The target is a TIGR01458 family HAD-type hydrolase from the Bacteroidota/Chlorobiota group, and the binder is a 63-residue minibinder. The site poses a mixed chemical problem. Its helices offer E90, L93, K94, N97, D98, T120 and L121, its strands V86 and Y87, and its loops L100, E101, Y102, Q103, I113, K116 and N118. Greasy side chains sit beside acids, bases and amides, so a binder has to bury nonpolar surface while also answering charges and hydrogen-bonding groups.

Every structure here is a model, and every verdict on binding comes from a computed interface score, not from an experiment.

Target sequence: MKQPLLIDFDGVLQIDNKIIEDTKILFDYLKESGRKACILSNSSLYGEEELKEMFNKAKIKIEIPILTTVDTSVNYLQNNYKNAAVYVSENILKYFNDFLEYQNPEAVLIGDIGEKWNYTLMQTIFEFINNGAKLIAMHKNNFWQKPGRGIVLDSGTFVHALEFATNKKAKLIGKPSRIYFESALKKIGCSANEKFIMLGDDLISDMEGAKNLNAETILIYTGKTKPPLSSSEKKDIDYEVKKIKEVVEILKNKG

Starting binder sequence: MTKYQRRARNLIDRFRPWLSEEEIEELKAEFMAVAAKLEDEEEFARLFRRILKAVRRKLARRR

The modelling does not place this starting binder reliably on the target, so we have no trustworthy contacts for it. Each variant below is compared with the parent sequence, meaning the best design so far. Pause at each heading and make your guess before reading on.

### Variant 1: R7W

If you make R7W in this binder, predicted binding to the target goes up, by a large margin. Position 7 lies on the binder's first helix. We can't say what R7 does beforehand, because the starting pose is unreliable. In the variant, W7 lies against N97 and D98 on a target helix. A likely reason is size: tryptophan's broad aromatic side chain offers much more nonpolar surface to bury than arginine does. The parent sequence now carries W7.

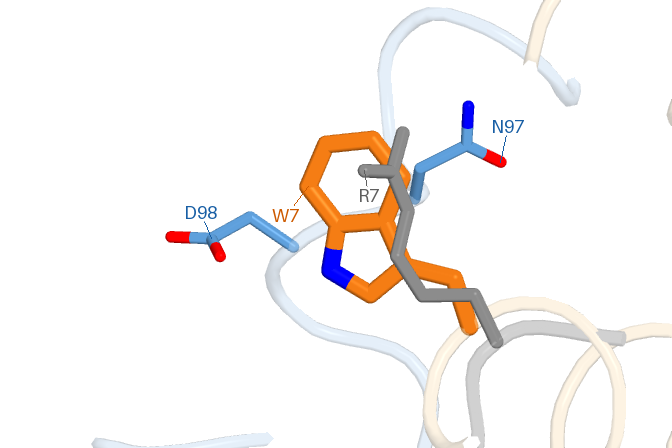
Close-up of R7W with the old side chain in gray, the new one in orange, and target residues N97 and D98 in blue. In every panel, a dashed line is a polar contact in that particular model; the text counts only contacts that most of the models share.

### Variant 2: L59E

In the L59E variant, the binder's predicted hold on the target is stronger, a plain improvement. Position 59 is on the third helix, and L59 has no lasting contact with the target. E59 forms a salt bridge with the target's K116. The inference is simple: a negative side chain suits a lysine, where leucine has no charge to offer. E59 joins W7 in the parent sequence.

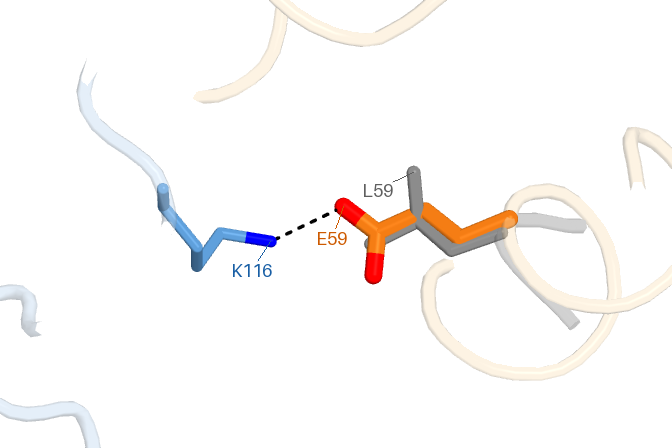
Close-up of L59E, with target residue K116.

### Variant 3: N10Q and W18V

So here's the deal with the N10Q and W18V variant: it is predicted to bind the target much worse. In the parent sequence, N10 on the first helix rests against the target's L100, and its side chain hydrogen-bonds to that residue's backbone. W18, in the loop that follows, covers Y87, K116 and L121 and hydrogen-bonds to the backbone of K116. With both substitutions made, the model no longer settles on a reliable placement. Valine is smaller than tryptophan and has no side-chain hydrogen-bonding group, which may matter, but the two changes arrive together and the blame can't be divided. The parent sequence keeps N10 and W18.

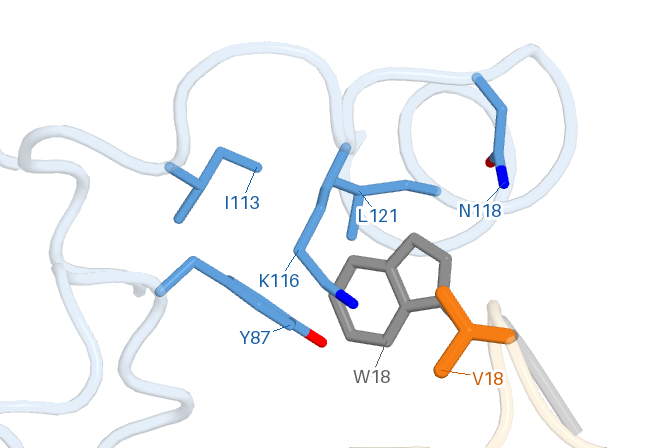
Close-up of W18V, the variant laid onto the earlier design's pose, with target residues Y87, I113, K116, N118 and L121.

### Variant 4: L11I and R14S

After L11I and R14S, the predicted affinity for the target is lower, a plain loss. Both positions are on the first helix. In the parent sequence, L11 sits against the target's L93, while R14 touches L93 and Y102 and hydrogen-bonds to the backbone of V88. Afterward, I11 makes only glancing contact with L93, N97 and L100, and S14 keeps Y102 alone. Contacts from F44 and F48 to the target helix also drop out. Serine's small size probably limits its reach, but this pair doesn't tell us how much each substitution costs. Neither is kept.

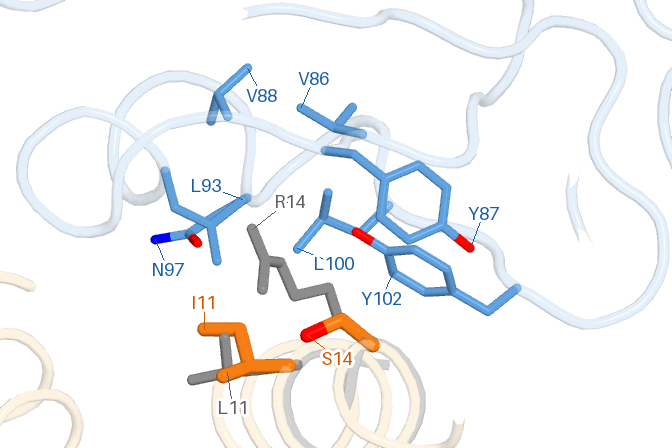
Close-up of L11I and R14S, with target residues V86, Y87, V88, L93, N97, L100 and Y102.

### Variant 5: N10K

If you make N10K in this binder, predicted binding to the target goes down, and steeply. This variant tests position 10 alone. N10 starts with its contact to L100 and its hydrogen bond to that residue's backbone; with K10, no dependable pose remains. Lysine is longer than asparagine, positively charged, and lacks the amide, so it is probably a poor stand-in beside a leucine. Position 10 is therefore sensitive by itself, though that still doesn't settle what W18V contributes to the earlier pair. N10 stays.

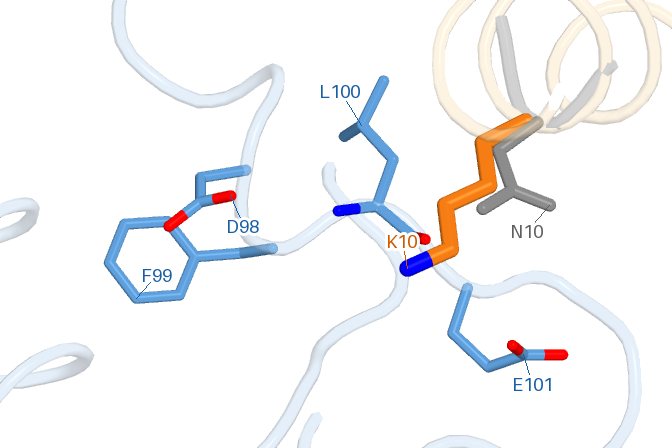
Close-up of N10K, the variant laid onto the earlier design's pose, with target residues D98, F99, L100 and E101.

### Variant 6: R14H and F44R

In the R14H and F44R variant, the binder's predicted hold on the target is stronger, again a plain improvement. On the first helix, R14's contacts with L93 and Y102 and its hydrogen bond to V88's backbone give way to a new set. H14 touches Y87, L93 and Y102, and hydrogen-bonds to both Y102 and the backbone of V86. On the third helix, F44 rests on the target's N97; R44 keeps that contact and adds a salt bridge with D98.

The neighbors shift too. W7 gains a hydrogen bond to N97 but leaves D98, and L11 moves from L93 to L100. Histidine can combine aromatic contact with hydrogen bonding, and arginine's charge complements D98, so both changes look reasonable. They come as a pair, however, and neither can claim the gain. The parent sequence now has W7, H14, R44 and E59.

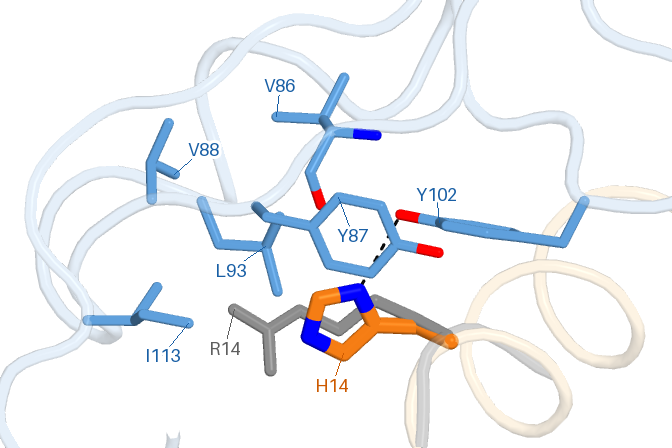
Close-up of R14H, with target residues V86, Y87, V88, L93, Y102 and I113.

### Variant 7: F48M

So here's the deal with the F48M variant: it is predicted to bind the target much worse. F48, on the third helix, lies against L93 and K94 of the target. With M48, the model loses its reliable placement. Methionine is also nonpolar, so greasiness alone doesn't seem to be enough; the missing aromatic ring is a plausible cause. F48 stays.

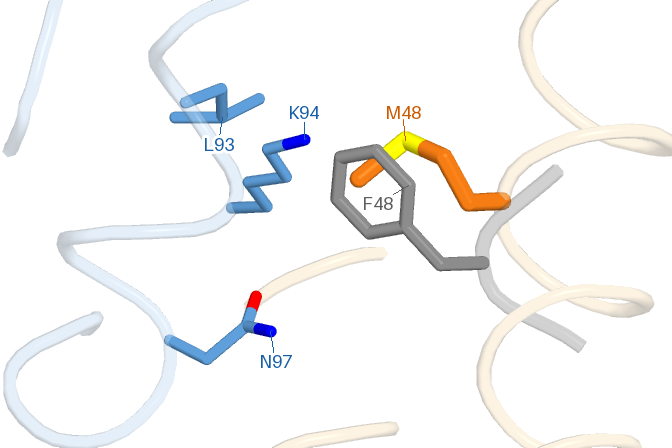
Close-up of F48M, the variant laid onto the earlier design's pose, with target residues L93, K94 and N97.

### Variant 8: F48V

After F48V, the predicted affinity for the target is far lower. The starting contacts are the same, F48 against L93 and K94, and once more no trustworthy pose survives. Valine is nonpolar like methionine, but smaller. The two variants together fit the idea that this spot calls for an aromatic side chain, although no other aromatic residue is tested here. F48 remains in the parent sequence.

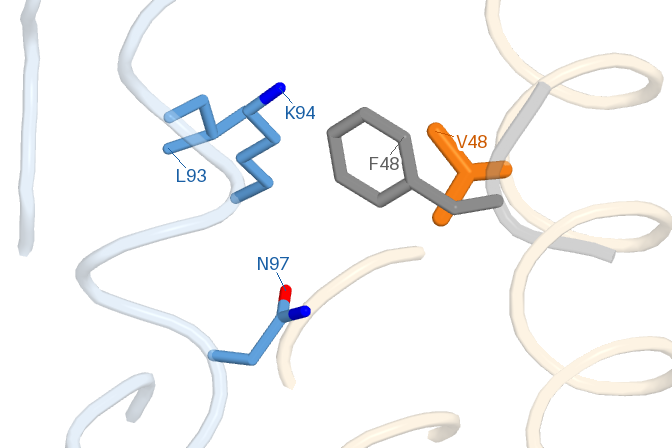
Close-up of F48V, the variant laid onto the earlier design's pose, with target residues L93, K94 and N97.

### Variant 9: L38V and L52F

If you make L38V and L52F in this binder, predicted binding to the target stays about where it was. Position 38 is in a loop and has no lasting target contact with either leucine or valine. L52, on the third helix, touches the target's E90; F52 keeps that contact and adds L93. The extra contact brings no clear predicted benefit, and the contacts don't explain why. Neither substitution is carried forward.

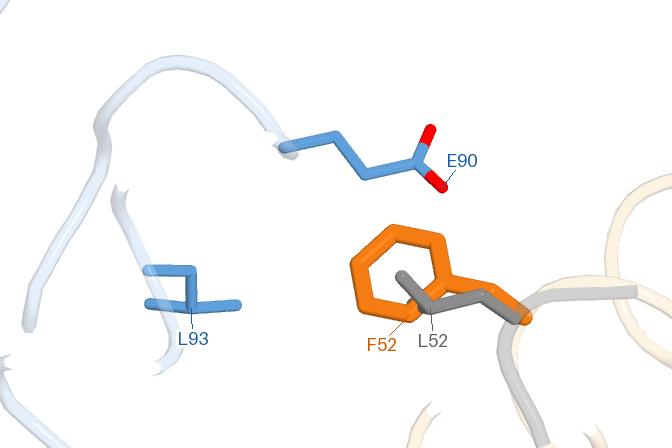
Close-up of L52F, with target residues E90 and L93.

### Variant 10: L11N

In the L11N variant, the binder's predicted hold on the target is much weaker. L11 sits on the first helix against the target's L100, one leucine meeting another. With N11, the model finds no reliable placement. Asparagine is polar, so it probably makes a poor partner for that nonpolar surface. L11 stays.

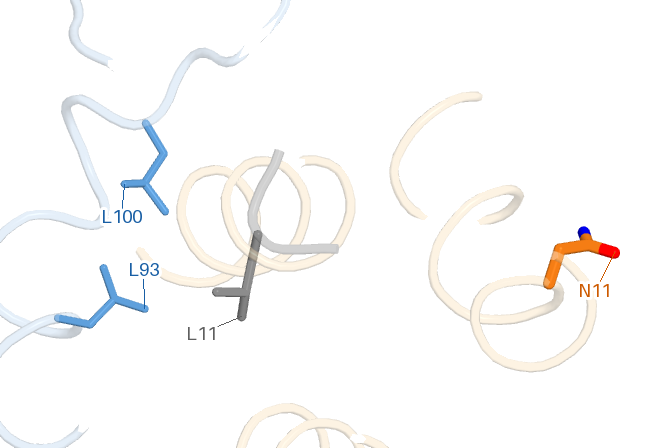
Close-up of L11N, the variant laid onto the earlier design's pose, with target residues L93 and L100.

### Variant 11: R56I

So here's the deal with the R56I variant: it is predicted to bind the target much worse. On the third helix, R56 forms a salt bridge with the target's E90. I56 has no lasting target contact, and the salt bridge between E59 and K116 disappears as well. Isoleucine carries no charge, so it can't answer E90, which likely accounts for part of the loss. R56 is retained.

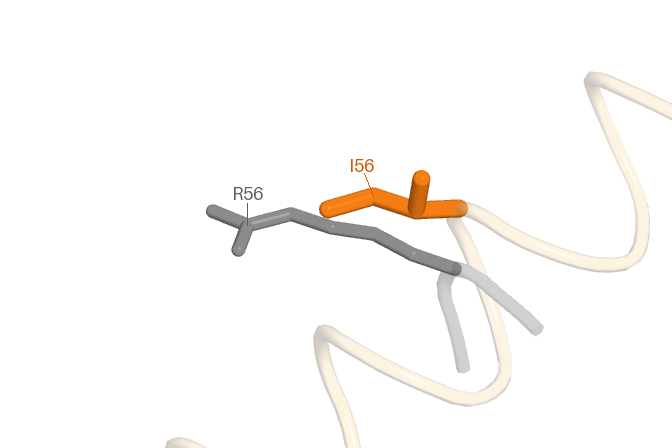
Close-up of R56I, the old binder laid onto the new pose, with no target residue close enough to be drawn.

### Variant 12: P17K

After P17K, the predicted affinity for the target is far lower. P17 is in the loop after the first helix. It touches the target's L121, and its backbone hydrogen-bonds to N118. With K17, the placement is no longer dependable. One plausible reason is that lysine brings a positive charge to a spot where proline meets a leucine. P17 stays.

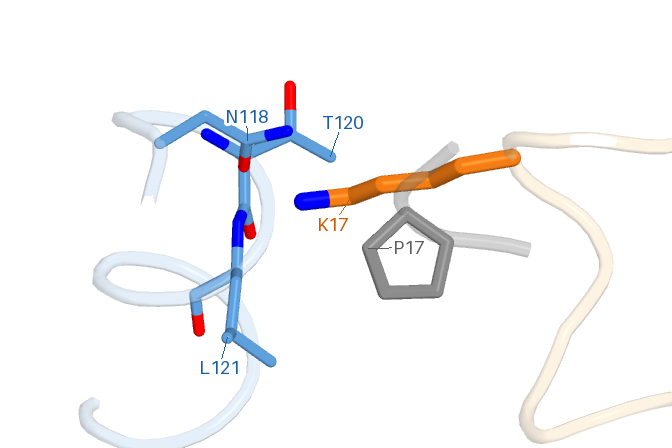
Close-up of P17K, the variant laid onto the earlier design's pose, with target residues N118, T120 and L121.

### Variant 13: D13R

If you make D13R in this binder, predicted binding to the target goes down sharply. D13, on the first helix, rests against the target's Y102; with R13, the reliable pose is gone. The substitution reverses the charge and adds bulk, but the contact with Y102 doesn't show which of these matters. D13 stays.

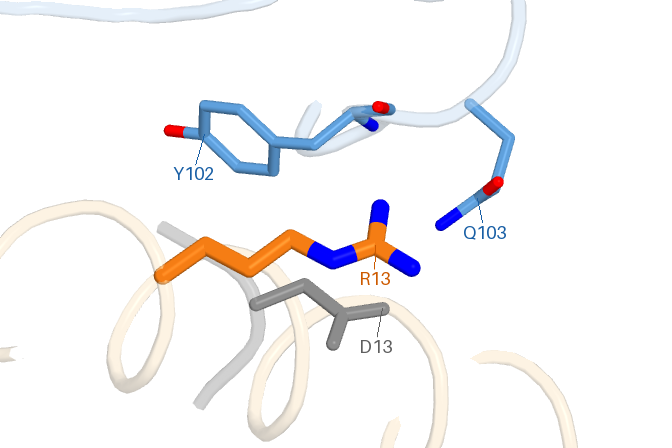
Close-up of D13R, the variant laid onto the earlier design's pose, with target residues Y102 and Q103.

### Variant 14: W7N

In the W7N variant, the binder's predicted hold on the target is much weaker. W7 both touches and hydrogen-bonds to the target's N97. N7 has no lasting contact, and nearby L11 also loses L100. Asparagine is polar too, but it is far smaller, so lost surface is the likelier explanation. W7 stays.

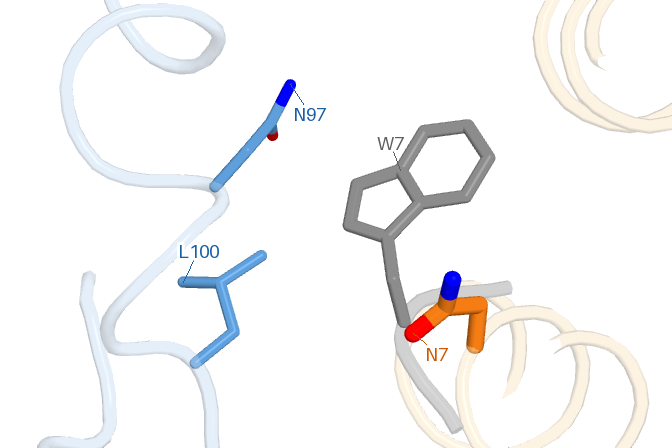
Close-up of W7N, with target residues N97 and L100.

### Variant 15: Q5E

So here's the deal with the Q5E variant: it is predicted to bind the target much worse. Position 5, on the first helix, has no lasting target contact before or after. The changes appear elsewhere. The binder's R6 gains a salt bridge with the target's E101, and N10 gains contact with Y102. Meanwhile W7 loses its hydrogen bond to N97, L11 leaves L100, and R44 leaves N97. The substitution adds a negative charge, but the contacts don't show how that would cause these shifts. Q5 stays.

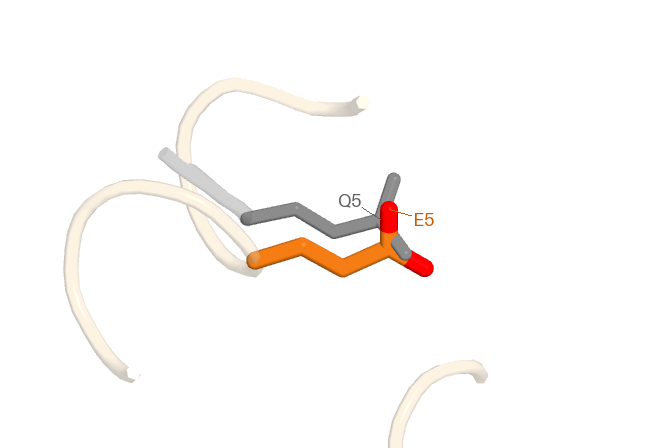
Close-up of Q5E, with no target residue close enough to be drawn.

### The best design and its lessons

The best design carries R7W, L59E, R14H and F44R, and its predicted binding is far better than that of the starting sequence.

Final binder sequence: MTKYQRWARNLIDHFRPWLSEEEIEELKAEFMAVAAKLEDEEERARLFRRILKAVRRKEARRR

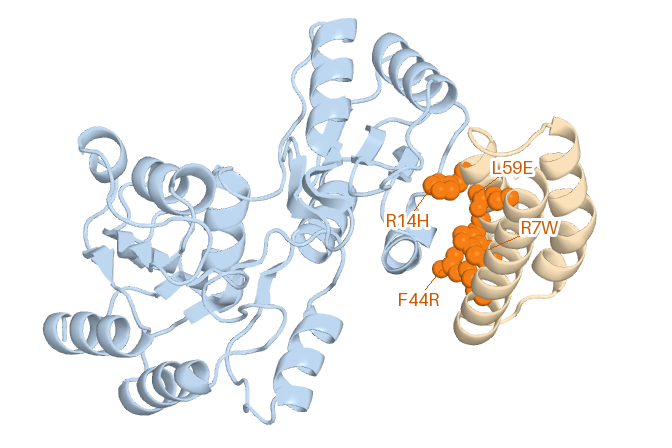
The whole final complex, with the target in pale blue, the binder in pale orange, and the side chains that differ from the start shown as orange spheres.

What does this target want from a binder? On the first helix, the predictions favor a large aromatic residue at position 7 against N97, asparagine at 10 for L100 and its backbone, and leucine at 11 rather than a polar residue. They also favor keeping D13 beside Y102. In the loop, they favor P17 near N118 and L121. W18 has extensive contacts, but it is only tested alongside N10Q, so its own importance remains open.

On the third helix, the predictions favor phenylalanine at 48 over smaller or more flexible nonpolar residues. They also favor charges that match the target: arginine at 56 for E90 and glutamate at 59 for K116. H14 and R44 work well as a pair, with their separate shares unknown.

What the predictions advise against is putting lysine at 10 or 17, trading away the aromatic residues at 7 or 48, and removing the charge at 56. Q5E adds a caution: even a position without direct target contact can matter, so it deserves a check before it is changed.